# Minibinder design review: Immunity protein 42

The target was Immunity protein 42 from Flavobacteriales: MNSNFYKILEQSKANQSIIAIYNDAGGDNFWAGYILDFNEEYFTMQHISKYGHKDGILMEPFFKINRIDVDDYCKCLNYLKEHYHELDEEKKIQLTATSEENWMTQILNELDGEADYVSRIQLNNDSRFSGFIRNVTEDDFELKCIGSEGTDEGSLYFQIDDISSIRVNDLEARRRHLLYNYRRSIDFFNE

Starting binder: SSIIDVNFKDFTPEEMREALEEAIEAFPDEEELRRFLKKGYAKVSDEKKDKMEMLMAELYFAKR

Predicted starting complex, target first:
Amino acid sequence: MNSNFYKILEQSKANQSIIAIYNDAGGDNFWAGYILDFNEEYFTMQHISKYGHKDGILMEPFFKINRIDVDDYCKCLNYLKEHYHELDEEKKIQLTATSEENWMTQILNELDGEADYVSRIQLNNDSRFSGFIRNVTEDDFELKCIGSEGTDEGSLYFQIDDISSIRVNDLEARRRHLLYNYRRSIDFFNE
Amino acid sequence: SSIIDVNFKDFTPEEMREALEEAIEAFPDEEELRRFLKKGYAKVSDEKKDKMEMLMAELYFAKR
Repeated sequence: MNSNFYKILEQSKANQSIIAIYNDAGGDNFWAGYILDFNEEYFTMQHISKYGHKDGILMEPFFKINRIDVDDYCKCLNYLKEHYHELDEEKKIQLTATSEENWMTQILNELDGEADYVSRIQLNNDSRFSGFIRNVTEDDFELKCIGSEGTDEGSLYFQIDDISSIRVNDLEARRRHLLYNYRRSIDFFNE
Repeated sequence: SSIIDVNFKDFTPEEMREALEEAIEAFPDEEELRRFLKKGYAKVSDEKKDKMEMLMAELYFAKR
């Protein structure tokens, strides 16, 4: 076997390295995981969920492979695979509003400058953003936005009156936080 | 120093973790820490580079 596909499958099997396989079913759907075994007829993959958990075994004909990605998503998912236990540990968080008036502002002030937690805000129009709460005033605040793959997406500024809810340190927020710190480490070495 | 050239190549994951923890303690200034660690980082396999990145995310950046 001397194709690039065979080499990629061999490396994934040998190193348990994450790859993404697109099949004949079409569209943008893919299976991410590492190869357990393969031959000219079929492959088996340990499927890995977006949170890094083992999520069953995939078995498909080799000829169905349209494309294999070995990219940033795969690198990030491999990190999650090695650290999914940290996602499952939920820290206790106590947030208290002592005044019934302006309770949202009080909660935002407790989150202001907090680096241990990613928050998810939902606007009155149902838009959602994730990030670190900064620079809370009586009327507005800054959100240092963290993208779905942990990317630093810059600062957005919101009026407090536009916020319908806040989630703190939920599972997706912890996922983004882990990836954010991973990207800072990669940047540290690659400046 | 050359310690990263030889010993780092042969480190187990546990030895690598301990070496990074010691470096973090020894170099409180982040630029000095980066300069020290990049010497070893440049000379190891891609597999060990990935491990260093993962460990520094956990040991350093998750706490800052």

All structures and shifts in binding described here came from computation, not measurement.

## Round 1

Leucine was put in place of the binder's Glu58, on helix 3, which lay near the like-charged target Glu86. The variant was predicted to associate far less readily than the reference, the starting design. It had no reliable pose, and the contacts did not explain why removing an apparent repulsion hurt.

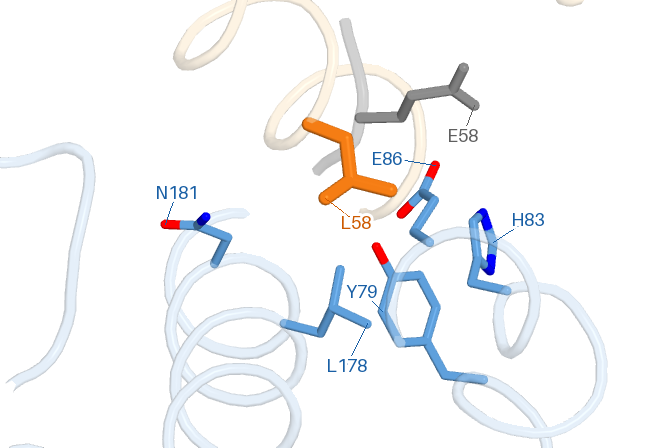
Leucine in place of Glu58, overlaid on the reference pose near target His83 and Glu86 (old side chain gray, new orange, target blue). Only one of the repeated predictions is pictured each time, with dashes for its possible hydrogen bonds; the text follows the consensus of the predictions, so the two can differ.

## Round 2

Phenylalanine went in place of Tyr41, isoleucine in place of Lys51 and tyrosine in place of Glu53. Tyr41 had touched target Phe189, and Lys51 nothing consistently. Glu53 had paired with target Lys75, hydrogen-bonded through backbone to Ser185 and rested against Ile186 and Phe189.

The predicted effect was roughly neutral, and the reference stood. Tyr53 added contact with target Tyr182 and a hydrogen bond to Asn190, while Phe41 and Ile51 made no lasting contact. Both salt bridges to target Lys75, from positions 50 and 53, disappeared, so gains and losses may have cancelled.

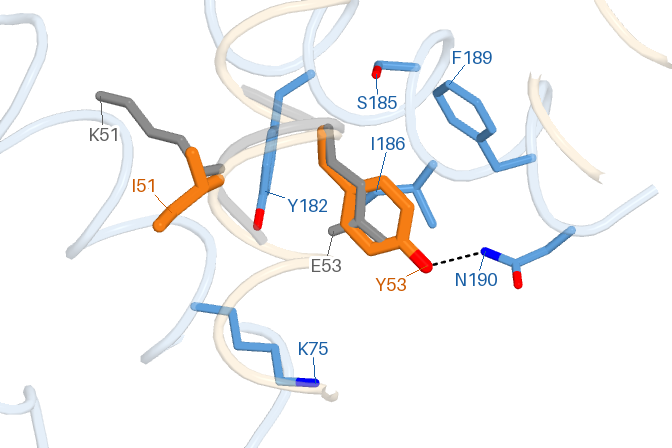
Tyrosine in place of Glu53 and isoleucine in place of Lys51, with target Lys75, Ile186 and Asn190.

## Round 3

Phenylalanine went in place of Lys38, and threonine in place of Ala62. Lys38 had lain against target Phe189 and paired with Glu191; Ala62 only grazed Asn181. Relative to the reference, the pair seemed in the model to strongly disfavor complex formation. No dependable pose emerged. Losing the salt bridge was one possible cause.

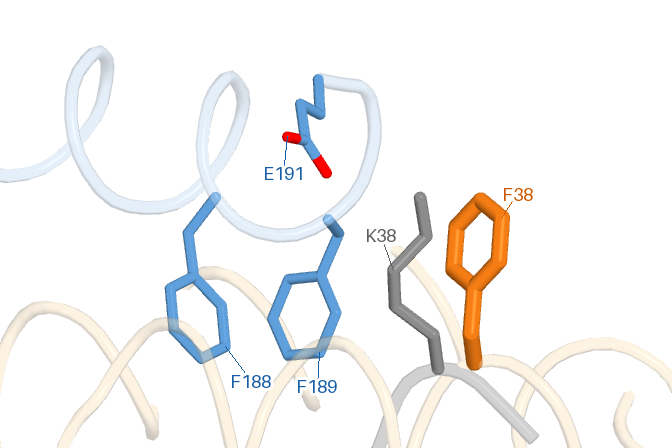
Phenylalanine in place of Lys38, overlaid on the reference pose near target Phe189 and Glu191.

## Round 4

Methionine went in place of Ala57, and aspartate in place of Glu58. Ala57 had sat against target Tyr79 and Tyr182, with a backbone hydrogen bond to Ser185; Glu58 neighbored Glu86. Predicted association fell far below the reference, with no settled pose. Methionine may have crowded a tight site, though neither change was isolated.

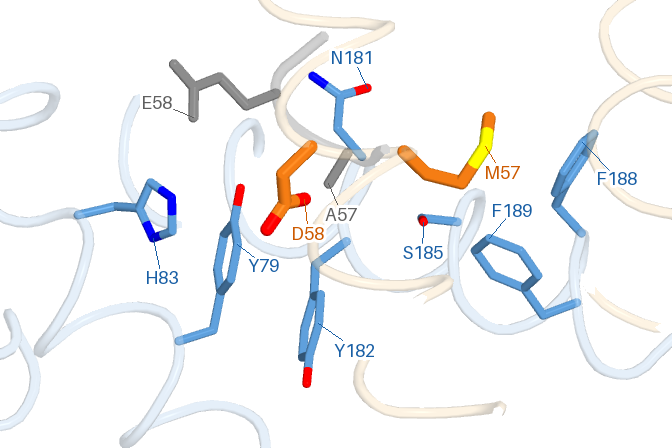
Methionine in place of Ala57 and aspartate in place of Glu58, overlaid on the reference pose near target Tyr79 and Tyr182.

## Round 5

Phenylalanine alone went in place of Tyr41, the helix 2 residue touching target Phe189. The computed verdict was unfavorable. Phe41 held no lasting contact, although binder Leu37 now reached Phe189. The hydroxyl may have helped position the ring in this particular design.

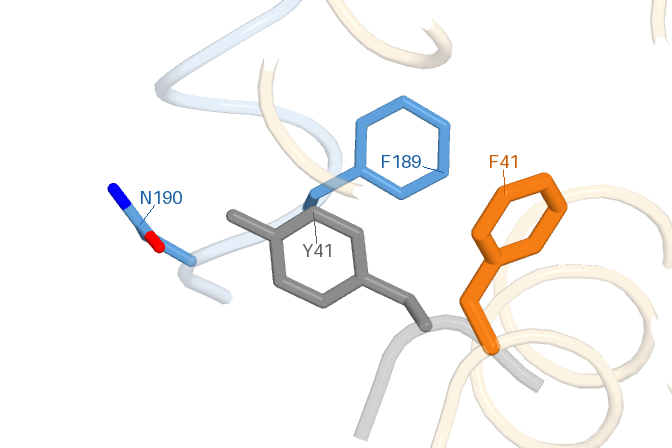
Phenylalanine in place of Tyr41, with target Phe189 and Asn190.

## Round 6

Leucine went in place of Phe11, glutamine in place of Met54 and phenylalanine in place of Met56. Phe11, in a loop, had no regular target partner. Met54 had touched target Tyr79, Glu82, His83 and Tyr182, and Met56 had touched Phe188 and Phe189.

The trio was predicted to favor complex formation and became the reference. Leu11 stayed off the interface, Gln54 kept all its partners but Glu82, and Phe56 met both target phenylalanines. Binder Leu37 gained contact with Phe189 as Glu53 lost it. Aromatic packing plausibly helped, but this round could not apportion credit.

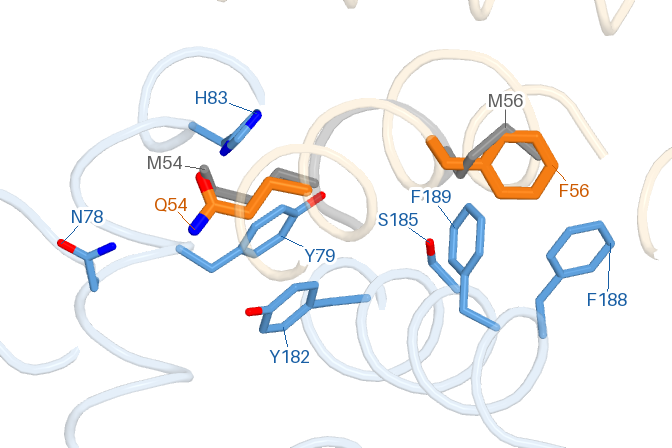
Glutamine in place of Met54 and phenylalanine in place of Met56, with target Tyr79, His83, Phe188 and Phe189.

## Round 7

Alanine went in place of Leu37, isoleucine in place of Met52 and tyrosine in place of Phe61. Leu37 had touched target Phe188 and Phe189, Met52 had touched Phe189, and Phe61 had covered Asn181, Arg184, Ser185 and Phe188.

The variant was predicted to associate much less readily. Ile52 and Tyr61 kept those partners, but Ala37 reached only Phe189. Thinner hydrophobic packing was a plausible, unisolated cause.

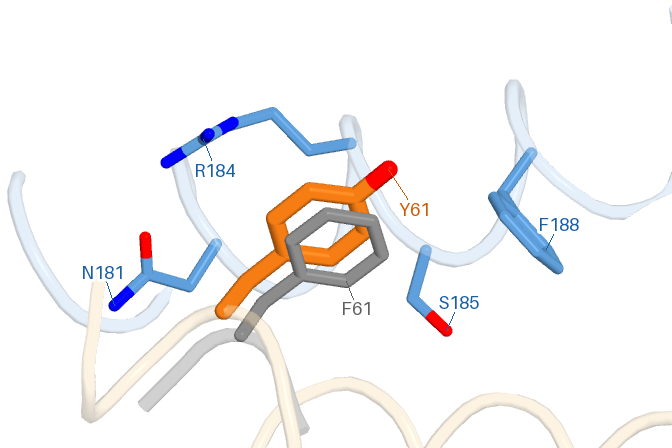
Tyrosine in place of Phe61, with target Asn181, Arg184, Ser185 and Phe188.

## Round 8

Tyrosine went in place of Glu53, and leucine in place of Glu58. Glu53 had contacted target Lys75, Ser185 and Ile186, while Glu58 still lay near Glu86. The prediction was favorable, and both changes entered the reference.

Tyr53 gave up the salt bridge, kept the backbone hydrogen bond to target Ser185, and lay against Ile186 and Phe189. Leu58 settled against target His83 and Glu86. Binder Asp50 traded Lys75 for a hydrogen bond to Tyr182, and Gln54 gained one to His83. Added packing and less repulsion may have helped, but Leu58 had fared badly in round 1, so any benefit apparently depended on the surrounding residues.

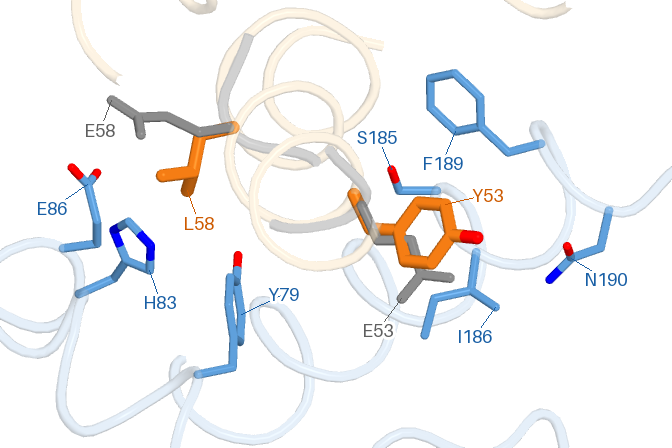
Tyrosine in place of Glu53 and leucine in place of Glu58, with target His83, Glu86, Ile186 and Phe189.

## Round 9

Alanine went in place of Glu25, on helix 1 with no regular target partner, and glutamate in place of Asp50, which hydrogen-bonded to target Tyr182. Relative to the reference, the pair was predicted to disfavor complex formation. Ala25 stayed off the interface, while Glu50 kept the bond and added packing on Tyr182. The contacts did not account for the decline.

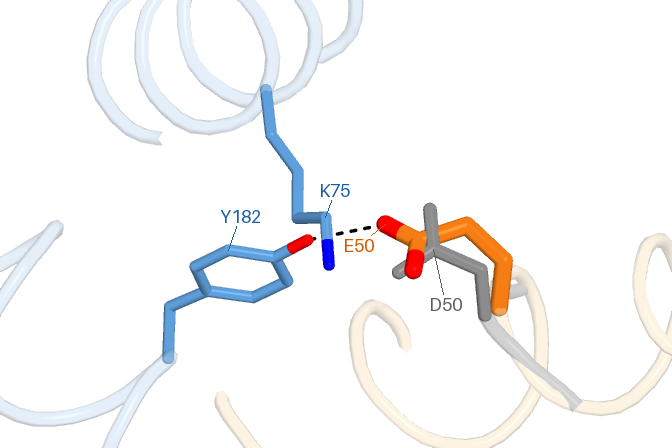
Glutamate in place of Asp50, with target Lys75 and Tyr182.

## Round 10

Tyrosine went in place of Ala57, and leucine in place of Ala62. Ala57 now rested on target Asn181, which Ala62 merely brushed. Predicted association was far poorer, and the pose uncertain. As in round 4, position 57 may have lacked room for a large side chain, though again a second change accompanied it.

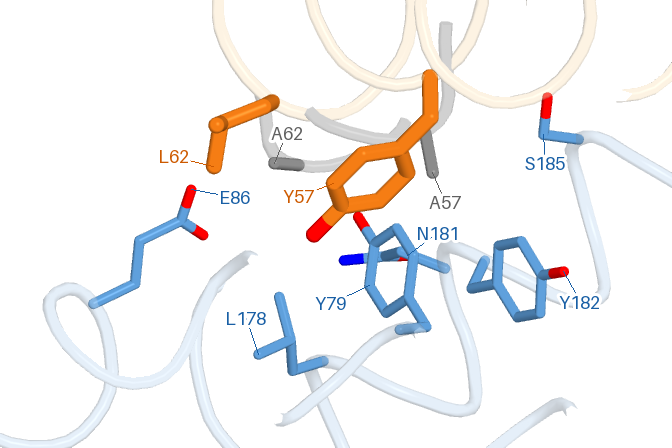
Tyrosine in place of Ala57 and leucine in place of Ala62, with target Tyr79, Asn181 and Tyr182.

## Round 11

Methionine went in place of Phe56, which lay against target Phe188 and Phe189. The computed effect was strongly unfavorable, leaving no reliable pose. This reversal isolated one change from round 6. Although the starting design had tolerated methionine, the reference now appeared to depend on the ring.

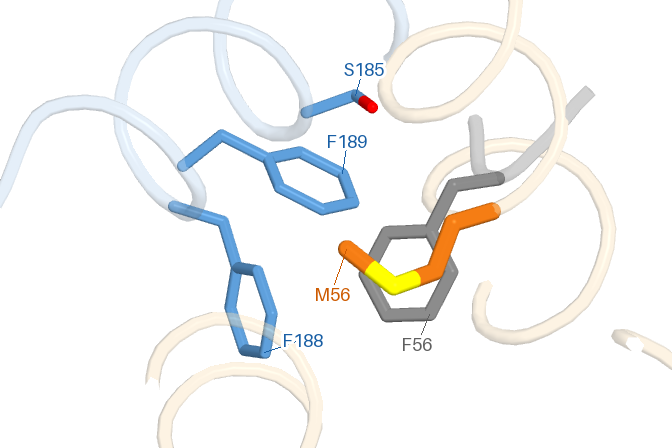
Methionine in place of Phe56, overlaid on the reference pose near target Phe188 and Phe189.

## Round 12

Arginine went in place of Leu33, on helix 2 against target Phe188. The change was predicted to strongly disfavor complex formation, and no convincing pose remained. A long, charged side chain probably fitted poorly into this nonpolar site.

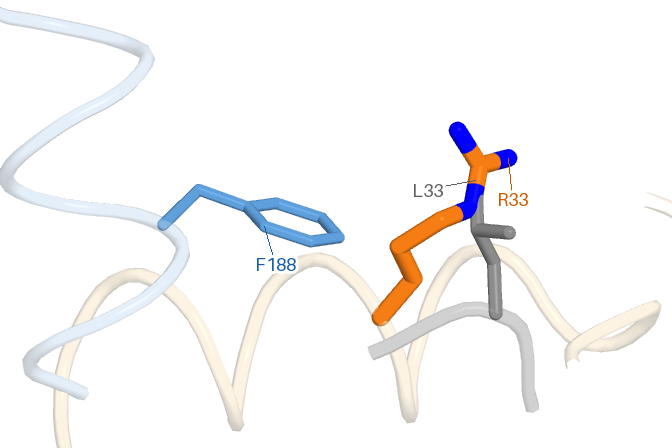
Arginine in place of Leu33, overlaid on the reference pose near target Phe188.

## Round 13

Arginine went in place of Leu37, tyrosine in place of Leu58 and isoleucine in place of Phe61. Leu37 had touched target Phe189, Leu58 had touched His83 and Glu86, and Phe61 had spanned Asn181, Arg184, Ser185 and Phe188. The variant was predicted to associate far less readily, without a trustworthy pose. Three packing sites changed together, so none could be singled out.

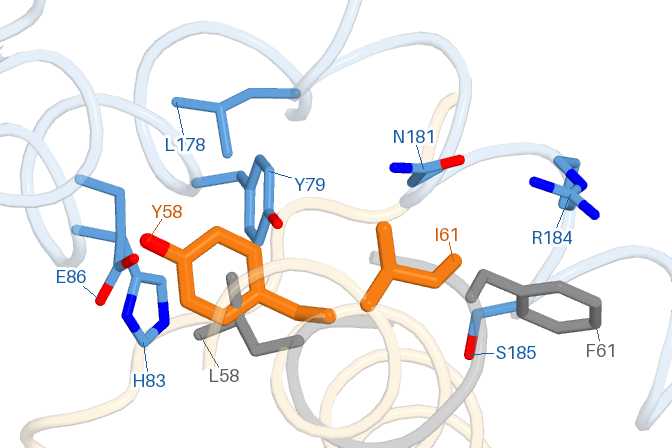
Isoleucine in place of Phe61 and tyrosine in place of Leu58, overlaid on the reference pose near target His83, Asn181 and Arg184.

## Round 14

Tyrosine went in place of Leu33, the neighbor of target Phe188. The prediction was strongly unfavorable, with the pose unresolved. Together with round 12, this suggested that the site rejected larger, more polar side chains, charged or not.

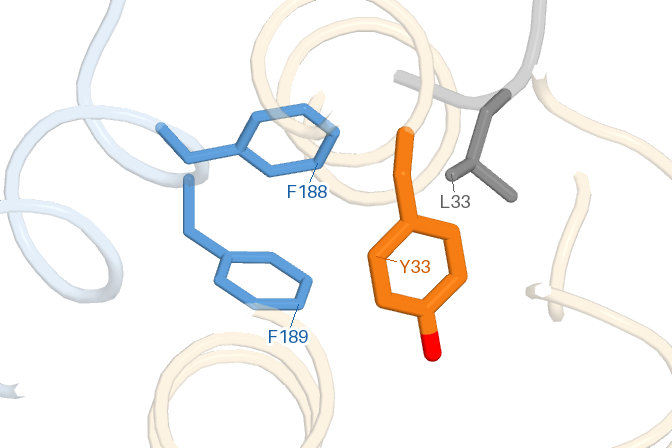
Tyrosine in place of Leu33, overlaid on the reference pose near target Phe188 and Phe189.

## Round 15

Asparagine went in place of Leu37, which touched target Phe189, and arginine in place of Gln54, which contacted Tyr79 and Tyr182 and hydrogen-bonded to His83. Relative to the reference, modelled complex formation suffered greatly, and no firm pose emerged. Either polarity at 37 or charge and bulk at 54 could have been responsible.

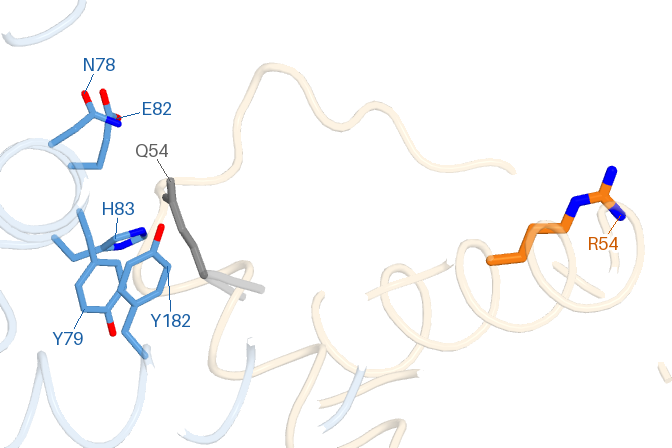
Arginine in place of Gln54, overlaid on the reference pose near target Tyr79, His83 and Tyr182.

## Round 16

Phenylalanine went in place of Leu33, tryptophan in place of Phe56 and leucine in place of Phe61. All three had touched target Phe188, with Phe56 also meeting Phe189 and Phe61 reaching Asn181, Arg184 and Ser185. Predicted association dropped steeply, with no credible pose. Every replacement was hydrophobic, suggesting that shape mattered too.

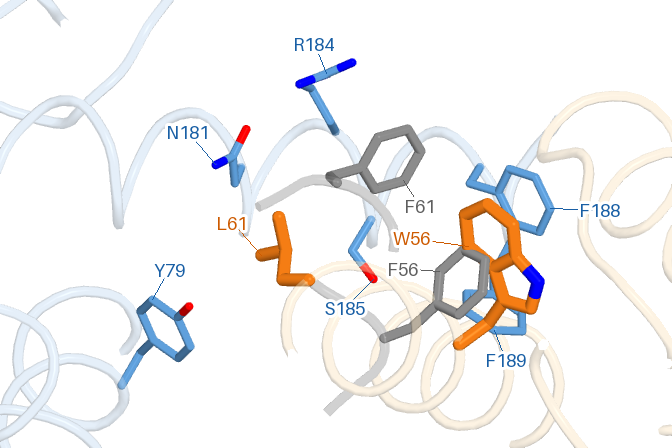
Leucine in place of Phe61 and tryptophan in place of Phe56, overlaid on the reference pose near target Arg184, Phe188 and Phe189.

## Round 17

Phenylalanine went in place of Tyr41, which touched target Phe189. The computed effect was favorable, and the variant became the reference. Phe41 made no lasting contact. Binder Lys38 gained packing on target Phe189 and lost a hydrogen bond to the Glu191 backbone, while Leu33 left Phe188. The same change had hurt in round 5, so its effect seemed indirect and dependent on context; the contacts did not settle why.

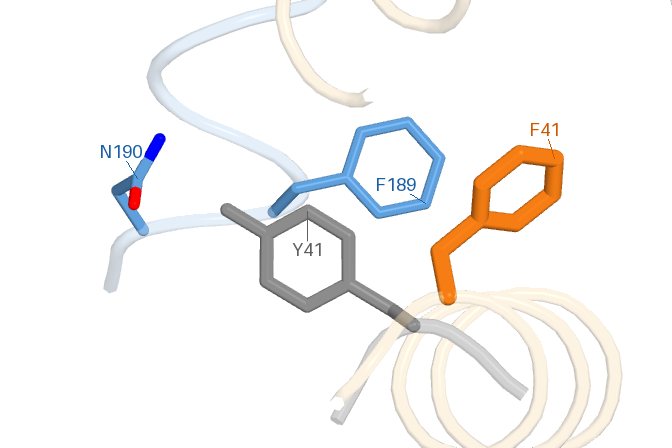
Phenylalanine in place of Tyr41, with target Phe189 and Asn190.

## What the target wanted

The best design carried Leu11, Phe41, Tyr53, Gln54, Phe56 and Leu58. Its modelled interface was confident, and its predicted binding far better than at the start.

Final binder: SSIIDVNFKDLTPEEMREALEEAIEAFPDEEELRRFLKKGFAKVSDEKKDKMYQLFALLYFAKR

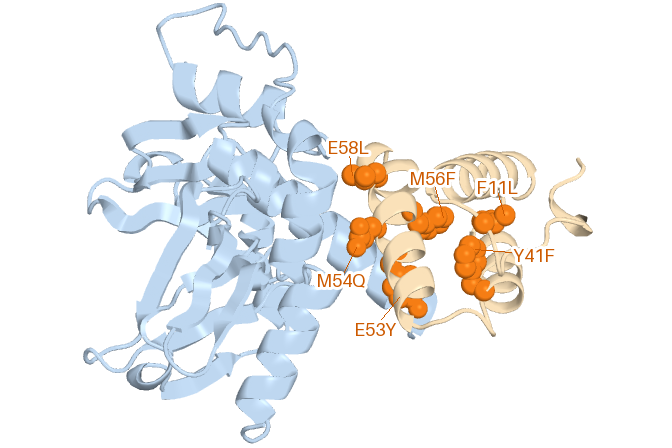
The final complex, with the target pale blue, the binder pale orange and side chains differing from the start as orange spheres.

The predictions favored close packing around target Phe188 and Phe189, supplied by binder Phe56 and Phe61, aliphatic Leu37 and Met52, and Glu30, Arg34 and Lys38. Phe56 had the most direct support. Binder Tyr53 extended this patch to target Ile186. Nearby, the favored design used a small Ala57 against target Asn181, a neutral Gln54 bonded to His83, a short Asp50 bonded to Tyr182, and Leu58 beside Glu86.

The predictions argued against arginine or tyrosine at binder position 33. Less certainly, since these changes came in groups, they discouraged bulk at 57, small or polar residues at 37, and replacing Phe61. Salt bridges to target Lys75 appeared dispensable, and Phe41 and Leu58 were favored only once other changes accompanied them.